Biochemist: The target is 3'(2'),5'-bisphosphate nucleotidase CysQ from Alphaproteobacteria.

Target sequence: MGMMKDDAALLAFFEELAVAAGLEIMRYYEAGCEVEQKSDDTPVTAADRAAESIILDGFARAGLGTPCVSEEAASSGVIPACDAGGFLLVDPLDGTREFIARRPDFTVNIGLIRDGAPALGVVFAPARNLLYSGRPGVAYEVALVDGKMAERREIRVRSMRTPPAIVASRSHLTDETRAFINRHEGAETVSIGSSLKFCIIARGDADLYPRFGRTMQWDTAAGDAVLRAAGGRALTVEGEPLTYGPKGGGQGLDAFASPHFIAEGASA

Starting nanobody binder: EVQLVESGGGVVQPGGSLRLSCVASRITVSRVWMAWYRQTPGNQRDWLATIIPSGGTFYADSVKGRFTVSRDNAKNTVYLQMNSLRPEDTALYYCRDVDNGYWGQGTLVTVSS

Here is the predicted structure of the unmutated complex.
Amino acid sequence: MGMMKDDAALLAFFEELAVAAGLEIMRYYEAGCEVEQKSDDTPVTAADRAAESIILDGFARAGLGTPCVSEEAASSGVIPACDAGGFLLVDPLDGTREFIARRPDFTVNIGLIRDGAPALGVVFAPARNLLYSGRPGVAYEVALVDGKMAERREIRVRSMRTPPAIVASRSHLTDETRAFINRHEGAETVSIGSSLKFCIIARGDADLYPRFGRTMQWDTAAGDAVLRAAGGRALTVEGEPLTYGPKGGGQGLDAFASPHFIAEGASA
Amino acid sequence: EVQLVESGGGVVQPGGSLRLSCVASRITVSRVWMAWYRQTPGNQRDWLATIIPSGGTFYADSVKGRFTVSRDNAKNTVYLQMNSLRPEDTALYYCRDVDNGYWGQGTLVTVSS
């Protein structure tokens, strides 16, 4: 199968991997698991590592030669060379804090980067039984019923409301993010974790997602792909589209930091 | 075709204030991202401030607390209020329609010590 030449087939493959990884995460979620701290004080669990193994093993068995930057492997010092040919960005469990707190907002994120832009993305929230995916020109929401993907529904961003509905992280709002929200009198604030923040804009349920705090490319790539596919965009504060790949001046993990950004749906 | 016309530049002493205006035609400033940049000779244009349709604003660290971007939708105009001006603020100041990629011709600000 020439999957790298067929975006629909490649997206379906990523969806299958995300579902497999997400179902394994749910085994840990139901049973509980021990929490560790990484060198940057972020938590990690056996669920994160098990999900990563499923995804990476899936890529290997399919014969994908595409370099993959995944959060847990990168944290242990395994970062492949990424060049103009394209690469994968994976967060096997986005929202580990949500997972530990037993909130259903955590996701599996798989993103494909082409020419510095997010071309394909999957965001799967296994505790919500909802999967979001995007390829150029079309984004989907898919419910899982009894562990199986049901009928796809095409999704699109909505025209911005006045006042807008603003999505923010459930935890650790920066002063800058809070100030942005506070300038919008009467605006509804939607608090949610993980890459789902991109997806609720993509499906037309919210308008803006400001992120003026530290985040990593594997936390944004998949959601950004879904959002762009739905007709939205994620922009730096200067108004430039987010770009992906190791950034100059950064070493190790810092090369994959994302700039501050605003994700948005359609103009009013 | 879109036109952006900056005005309000001039010569001012350190510590002074100026308000720049950017009048737009053939776009609606409240429906696009609008930004201010500045440029010194031999350098790239530096981003200073952005205002987006929702009314949200963002500032470069070098101007936070001193510069304020705003707009008047009835006049289709974007403003840059510049306070506590310093000699290093001397530059050609540009207005930009970020969504469509249009630039104004610029207005010169000189802060002389």

Every structure and outcome here is computed, with no binding measurements behind it.

How does the binder substitution T28I alter the interaction?

Structural biologist: T28, in CDR1, has no stable contact with the target, and the predicted interaction is about the same. Isoleucine finds no partner either, so the starting design remains the parent sequence.

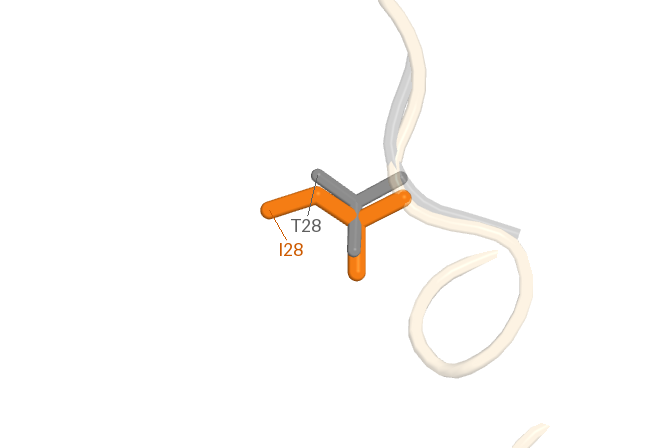
T28I, with the old side chain gray and the new one orange; target residues, otherwise blue, are too distant to appear. Only one of the repeated predictions is pictured each time, with dashes for its possible hydrogen bonds; the discussion ignores those that don't recur across predictions.

Biochemist: Does D99N improve binding, or is it a liability?

Structural biologist: D99, in CDR3, forms a salt bridge with the target's R233. The substitution is predicted to be a severe liability. The binder has no reliable placement, probably because a neutral amide cannot replace the charge that pairs with arginine. D99 stays.

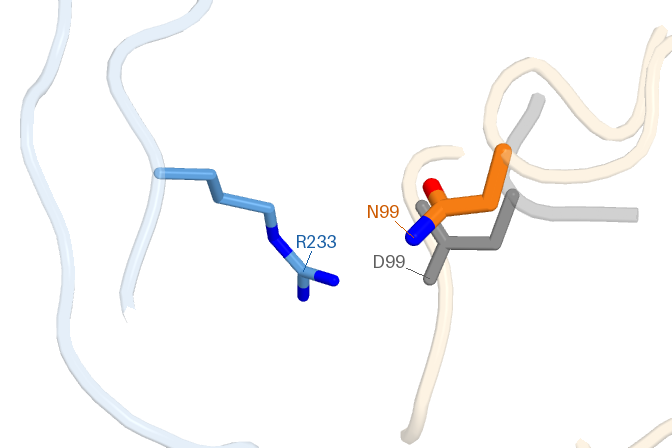
D99N beside the target's R233.

Biochemist: How does T50S alter the way the binder recognises the target?

Structural biologist: T50, in CDR2, hydrogen-bonds to the target backbone at V237. Predicted recognition worsens, and the pose becomes uncertain. Serine retains a hydroxyl, so threonine's methyl group may help orient that bond. T50 is kept.

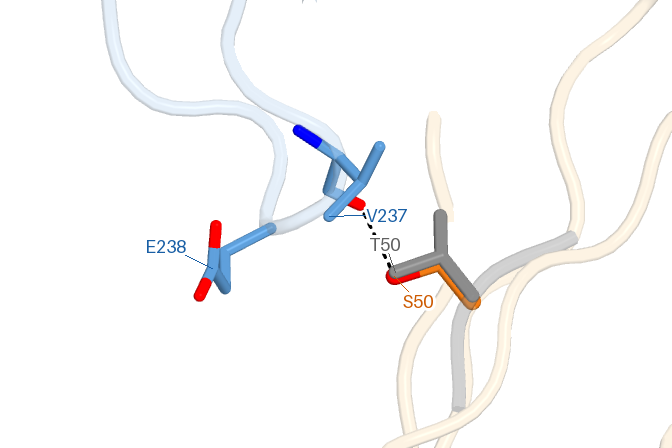
T50S near the target's V237 and E238.

Biochemist: What do I52V and F58S together do to the interaction?

Structural biologist: Both CDR2 residues rest against the target's F180, and F58 also meets its F212, V237 and I262. The modelled interaction is greatly diminished, with no convincing pose. Two smaller side chains, one polar, probably cover this hydrophobic patch poorly. Neither is carried forward.

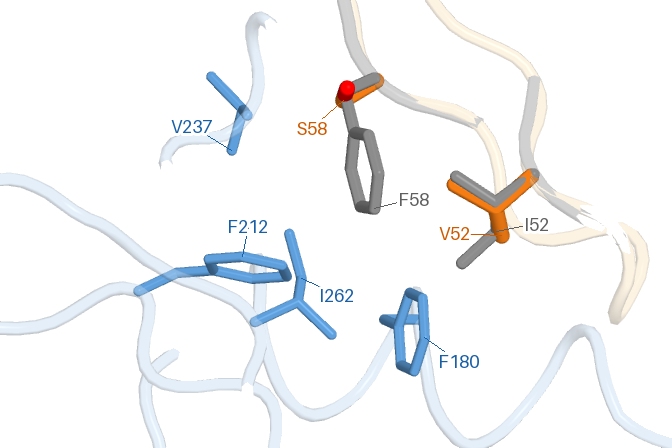
I52V and F58S overlaid on the parent pose, with target residues F180, F212, V237 and I262.

Biochemist: Is T50R with F58M a help or a liability?

Structural biologist: T50 bonds to the backbone of target V237, while F58 covers the hydrophobic patch. The pair is a major predicted liability and is dropped. No dependable complex emerges. Arginine may be too long for threonine's place, though methionine's effect cannot be separated.

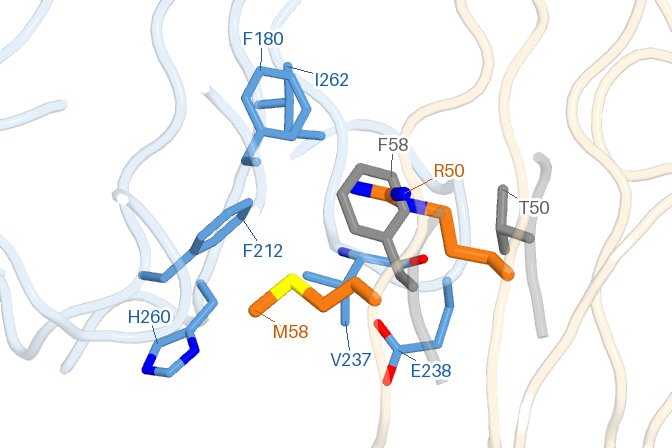
T50R and F58M among target residues F180, F212, V237, E238, H260 and I262.

Biochemist: How does recognition respond to W33S with F58M?

Structural biologist: W33, in CDR1, lies against the target's L235, V237, G239, I262 and E264, hydrogen-bonding to the last. F58 shares target V237 and I262 with it. Predicted recognition worsens sharply, so the parent sequence stands. The binder's position is unresolved, plausibly because serine cannot replace the broad indole ring, although F58M may contribute.

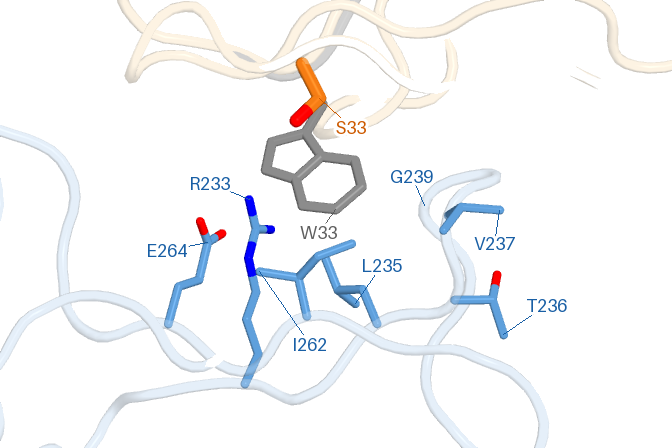
W33S superimposed on the parent pose, with target residues including L235, V237, G239, I262 and E264.

Biochemist: How do S54T and F58I alter the interaction?

Structural biologist: S54, in CDR2, hydrogen-bonds to the target's H184, and F58 sits on the hydrophobic patch. The computed interaction is much diminished, and the candidate is set aside. Its pose is unreliable. Isoleucine's shape might fit poorly, but these substitutions preserve a hydroxyl and hydrophobicity, so the contacts offer no clear explanation.

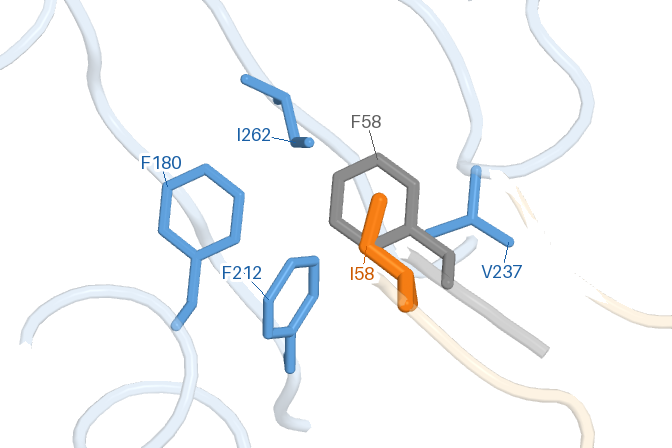
F58I facing the target's F180, F212, V237 and I262.

Biochemist: Do W33G and G56T improve binding or hinder it?

Structural biologist: W33 spans the target surface around L235 and I262, while G56, in CDR2, only grazes target F180 and H184. Predicted binding suffers badly, and neither substitution is kept. No clear arrangement remains. Losing the indole is a likely cause, though threonine could also strain the loop where glycine allows flexibility.

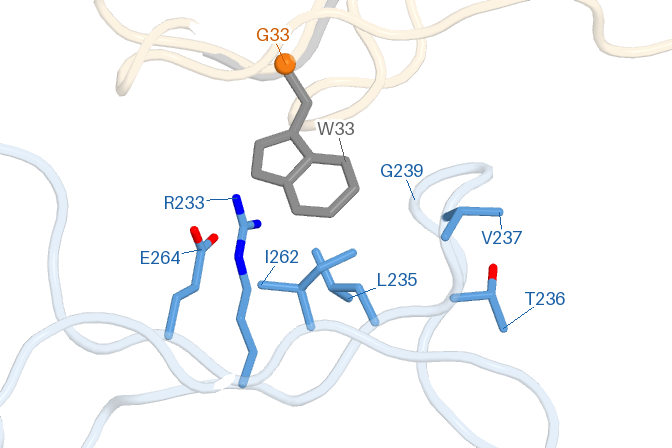
W33G placed on the parent pose, with target residues including L235, V237, I262 and E264.

Biochemist: What happens to recognition with S54G and F58H?

Structural biologist: S54 bonds to target H184, and F58 contacts the patch around target F212. Modelled recognition is far worse, leaving the parent sequence in place. The pose is in doubt. Glycine removes the bonding hydroxyl and histidine brings polarity to a nonpolar surface; either could be responsible.

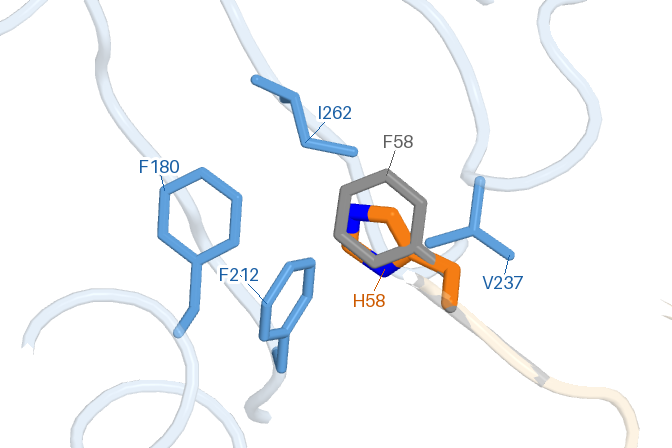
F58H overlaid on the parent pose beside target F180, F212, V237 and I262.

Biochemist: How do P53V and S54T change the interaction?

Structural biologist: P53, in CDR2, makes no consistent target contact, while S54 has its bond to target H184. The predicted interaction is enhanced. T54 keeps that bond and also packs against the histidine, and V53 brushes target M160. The added methyl group may improve the fit, or replacing proline may relax the loop. Both enter the parent sequence.

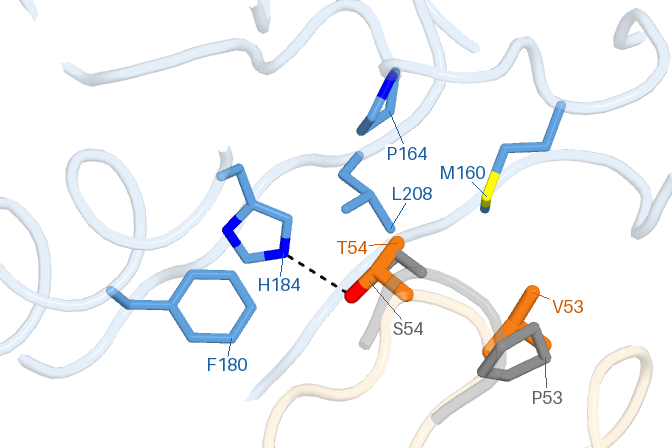
P53V and S54T with the target's M160, P164, F180, H184 and L208.

Biochemist: Are I52E and T54V an improvement or a liability?

Structural biologist: I52 leans on target F180, and T54 both touches and hydrogen-bonds to target H184. Together the substitutions are a serious predicted liability and are discarded. There is no trustworthy pose, perhaps because glutamate puts charge against a hydrophobic ring while valine lacks threonine's hydroxyl.

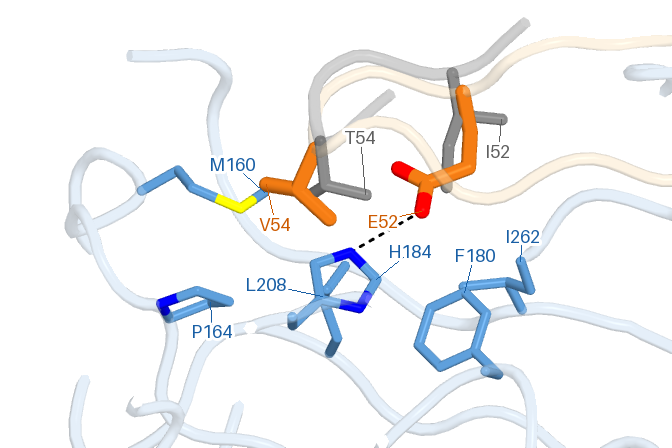
I52E and T54V amid target residues including F180, H184, L208 and I262.

Biochemist: How do R31F and V98F affect recognition?

Structural biologist: R31, in CDR1, skims the target's S267 and A268, while V98, in CDR3, sits against its G239. Computed recognition deteriorates greatly, so neither is retained. The binder has no settled position. Phenylalanine at 98 may be too bulky so near the target backbone, but R31F could also matter.

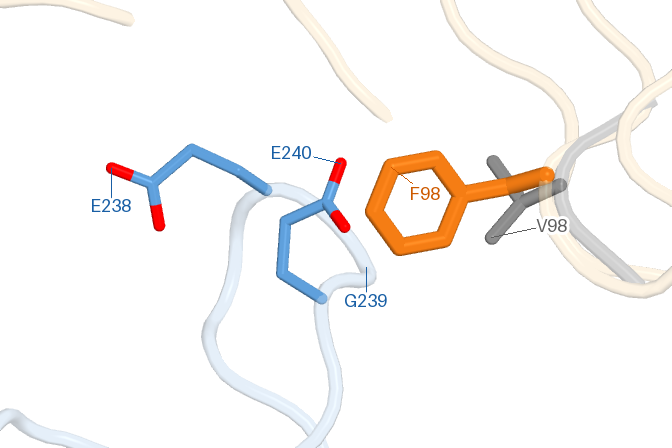
V98F superimposed on the parent pose near target E238, G239 and E240.

Biochemist: What do T50Y and F58M do to the interaction?

Structural biologist: T50 supplies the bond to target V237, which F58 also touches within the hydrophobic patch. The predicted interaction is severely diminished, and the parent sequence stays. No credible pose appears. Tyrosine probably cannot put its hydroxyl where threonine does, although F58M again accompanies the change.

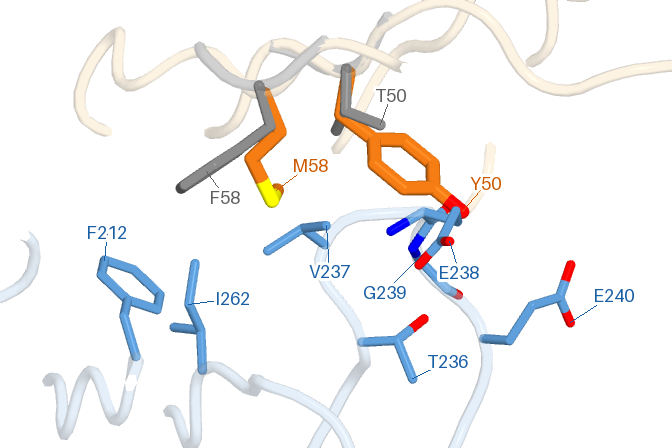
T50Y and F58M on the parent pose, with target residues including F212, V237, E238 and I262.

Biochemist: Does F58L alone improve binding, or is it a liability?

Structural biologist: F58 contacts the target's F180, F212, V237 and I262. The substitution improves predicted binding. Leucine keeps the first three contacts, binder I52 picks up target I262, and the binder's framework K64 gains a salt bridge with target E176. An aromatic ring is evidently unnecessary, and a smaller hydrophobic side chain may let its neighbours settle closer. L58 joins the parent sequence.

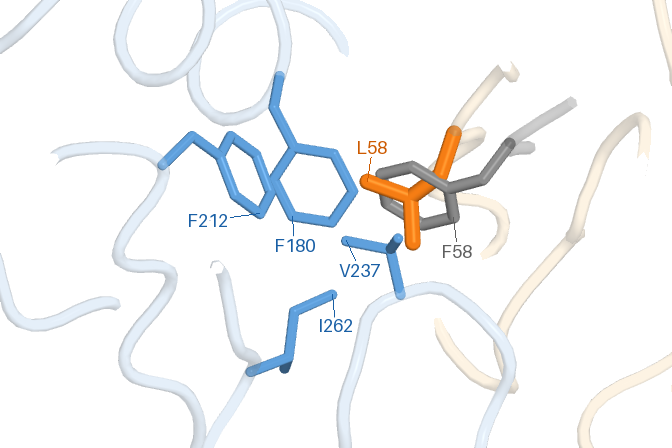
F58L against the target's F180, F212, V237 and I262.

Biochemist: How do T57A and L58V alter recognition?

Structural biologist: T57, in CDR2, lightly touches target F180 and R183, while L58 meets target F180, F212 and V237. Predicted recognition improves. A57 now rests against target R183, and V58 retains target F212 and V237. The binder's G55 backbone hydrogen-bonds to that arginine, its K64 adds packing with target E176, and its T54 shifts its packing from target H184 to L208.

Smaller side chains may let CDR2 seat more snugly, though neither substitution can be credited alone. This candidate becomes the parent sequence.

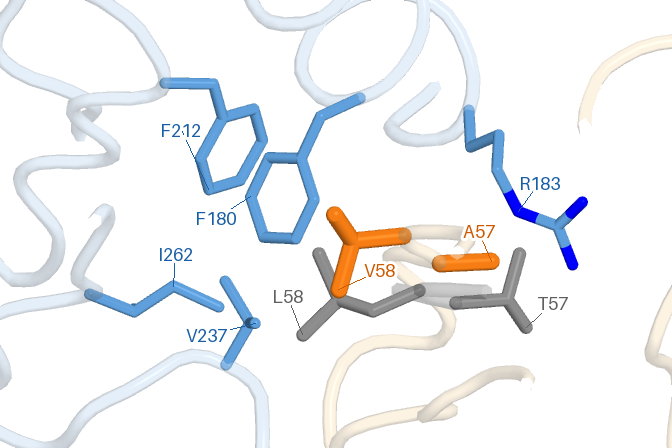
T57A and L58V with target residues F180, R183, F212, V237 and I262.

Biochemist: How do I52V and V58L alter the interaction?

Structural biologist: I52 now touches the target's F180, L208 and I262, and V58 its F212 and V237. The modelled interaction is greatly diminished. V52 reaches only target F180, L58 spreads across target F180, F212, V237 and I262, and binder K64 loses its packing with target E176. Since leucine served at 58 earlier, shortening I52 is the likelier cause, though leucine may suit the altered loop less well. Neither is adopted.

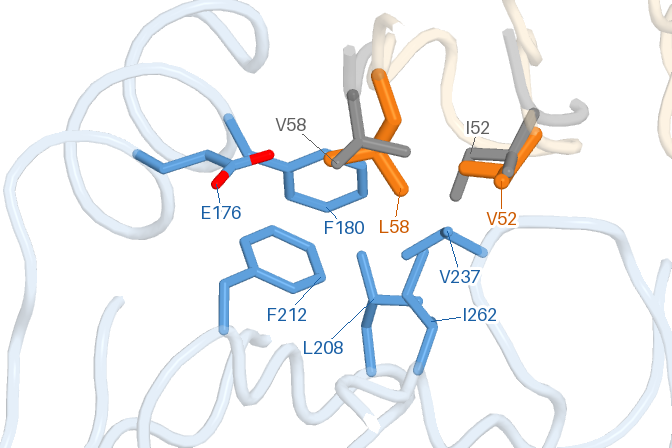
I52V and V58L among target residues E176, F180, L208, F212, V237 and I262.

Biochemist: Which design comes out best overall?

Structural biologist: The one carrying P53V, S54T, T57A and F58V. It is predicted to be far better than the start, with a confidently modelled interface.

Its sequence: EVQLVESGGGVVQPGGSLRLSCVASRITVSRVWMAWYRQTPGNQRDWLATIIVTGGAVYADSVKGRFTVSRDNAKNTVYLQMNSLRPEDTALYYCRDVDNGYWGQGTLVTVSS

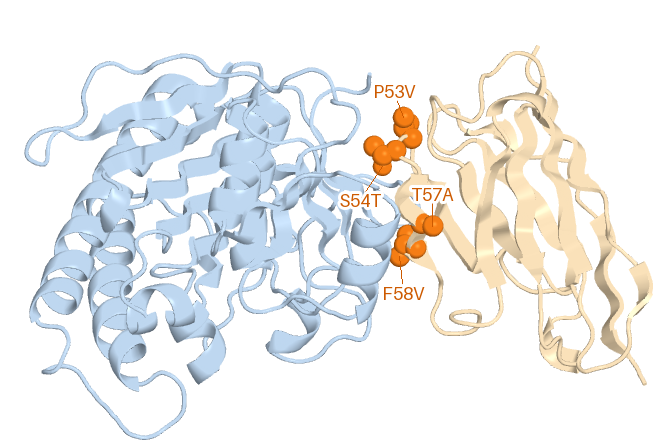
The whole final complex, with the target pale blue, the binder pale orange and side chains that differ from the start as orange spheres.

Biochemist: What does this target want from a binder?

Structural biologist: The predictions favor well-fitted hydrophobic side chains at the centre. W33 lays a broad ring over target L235, G239, I262 and E264, and I52 reaches target F180, L208 and I262. Position 58 covers target F212 and V237 with leucine or, better when paired with A57, valine. Framework W47 adds packing on target V237 and E238, though it is never varied, and compact V98 meets target G239.

Around these, they favor specific polar partners: a negative charge at 99 for target R233, threonine at 50 for the backbone of target V237, and threonine at 54, alongside V53, for target H184. Binder K64 pairs with target E176, while small A57 and the backbones of binder G55 and V69 engage target R183.

They disfavor neutralising D99 or trimming T50 to serine. On the less certain evidence of paired substitutions, they also argue against shrinking W33, shortening or charging I52, removing the hydroxyl at 54, adding bulk at 50 or 98, and placing serine, histidine, methionine or isoleucine at 58.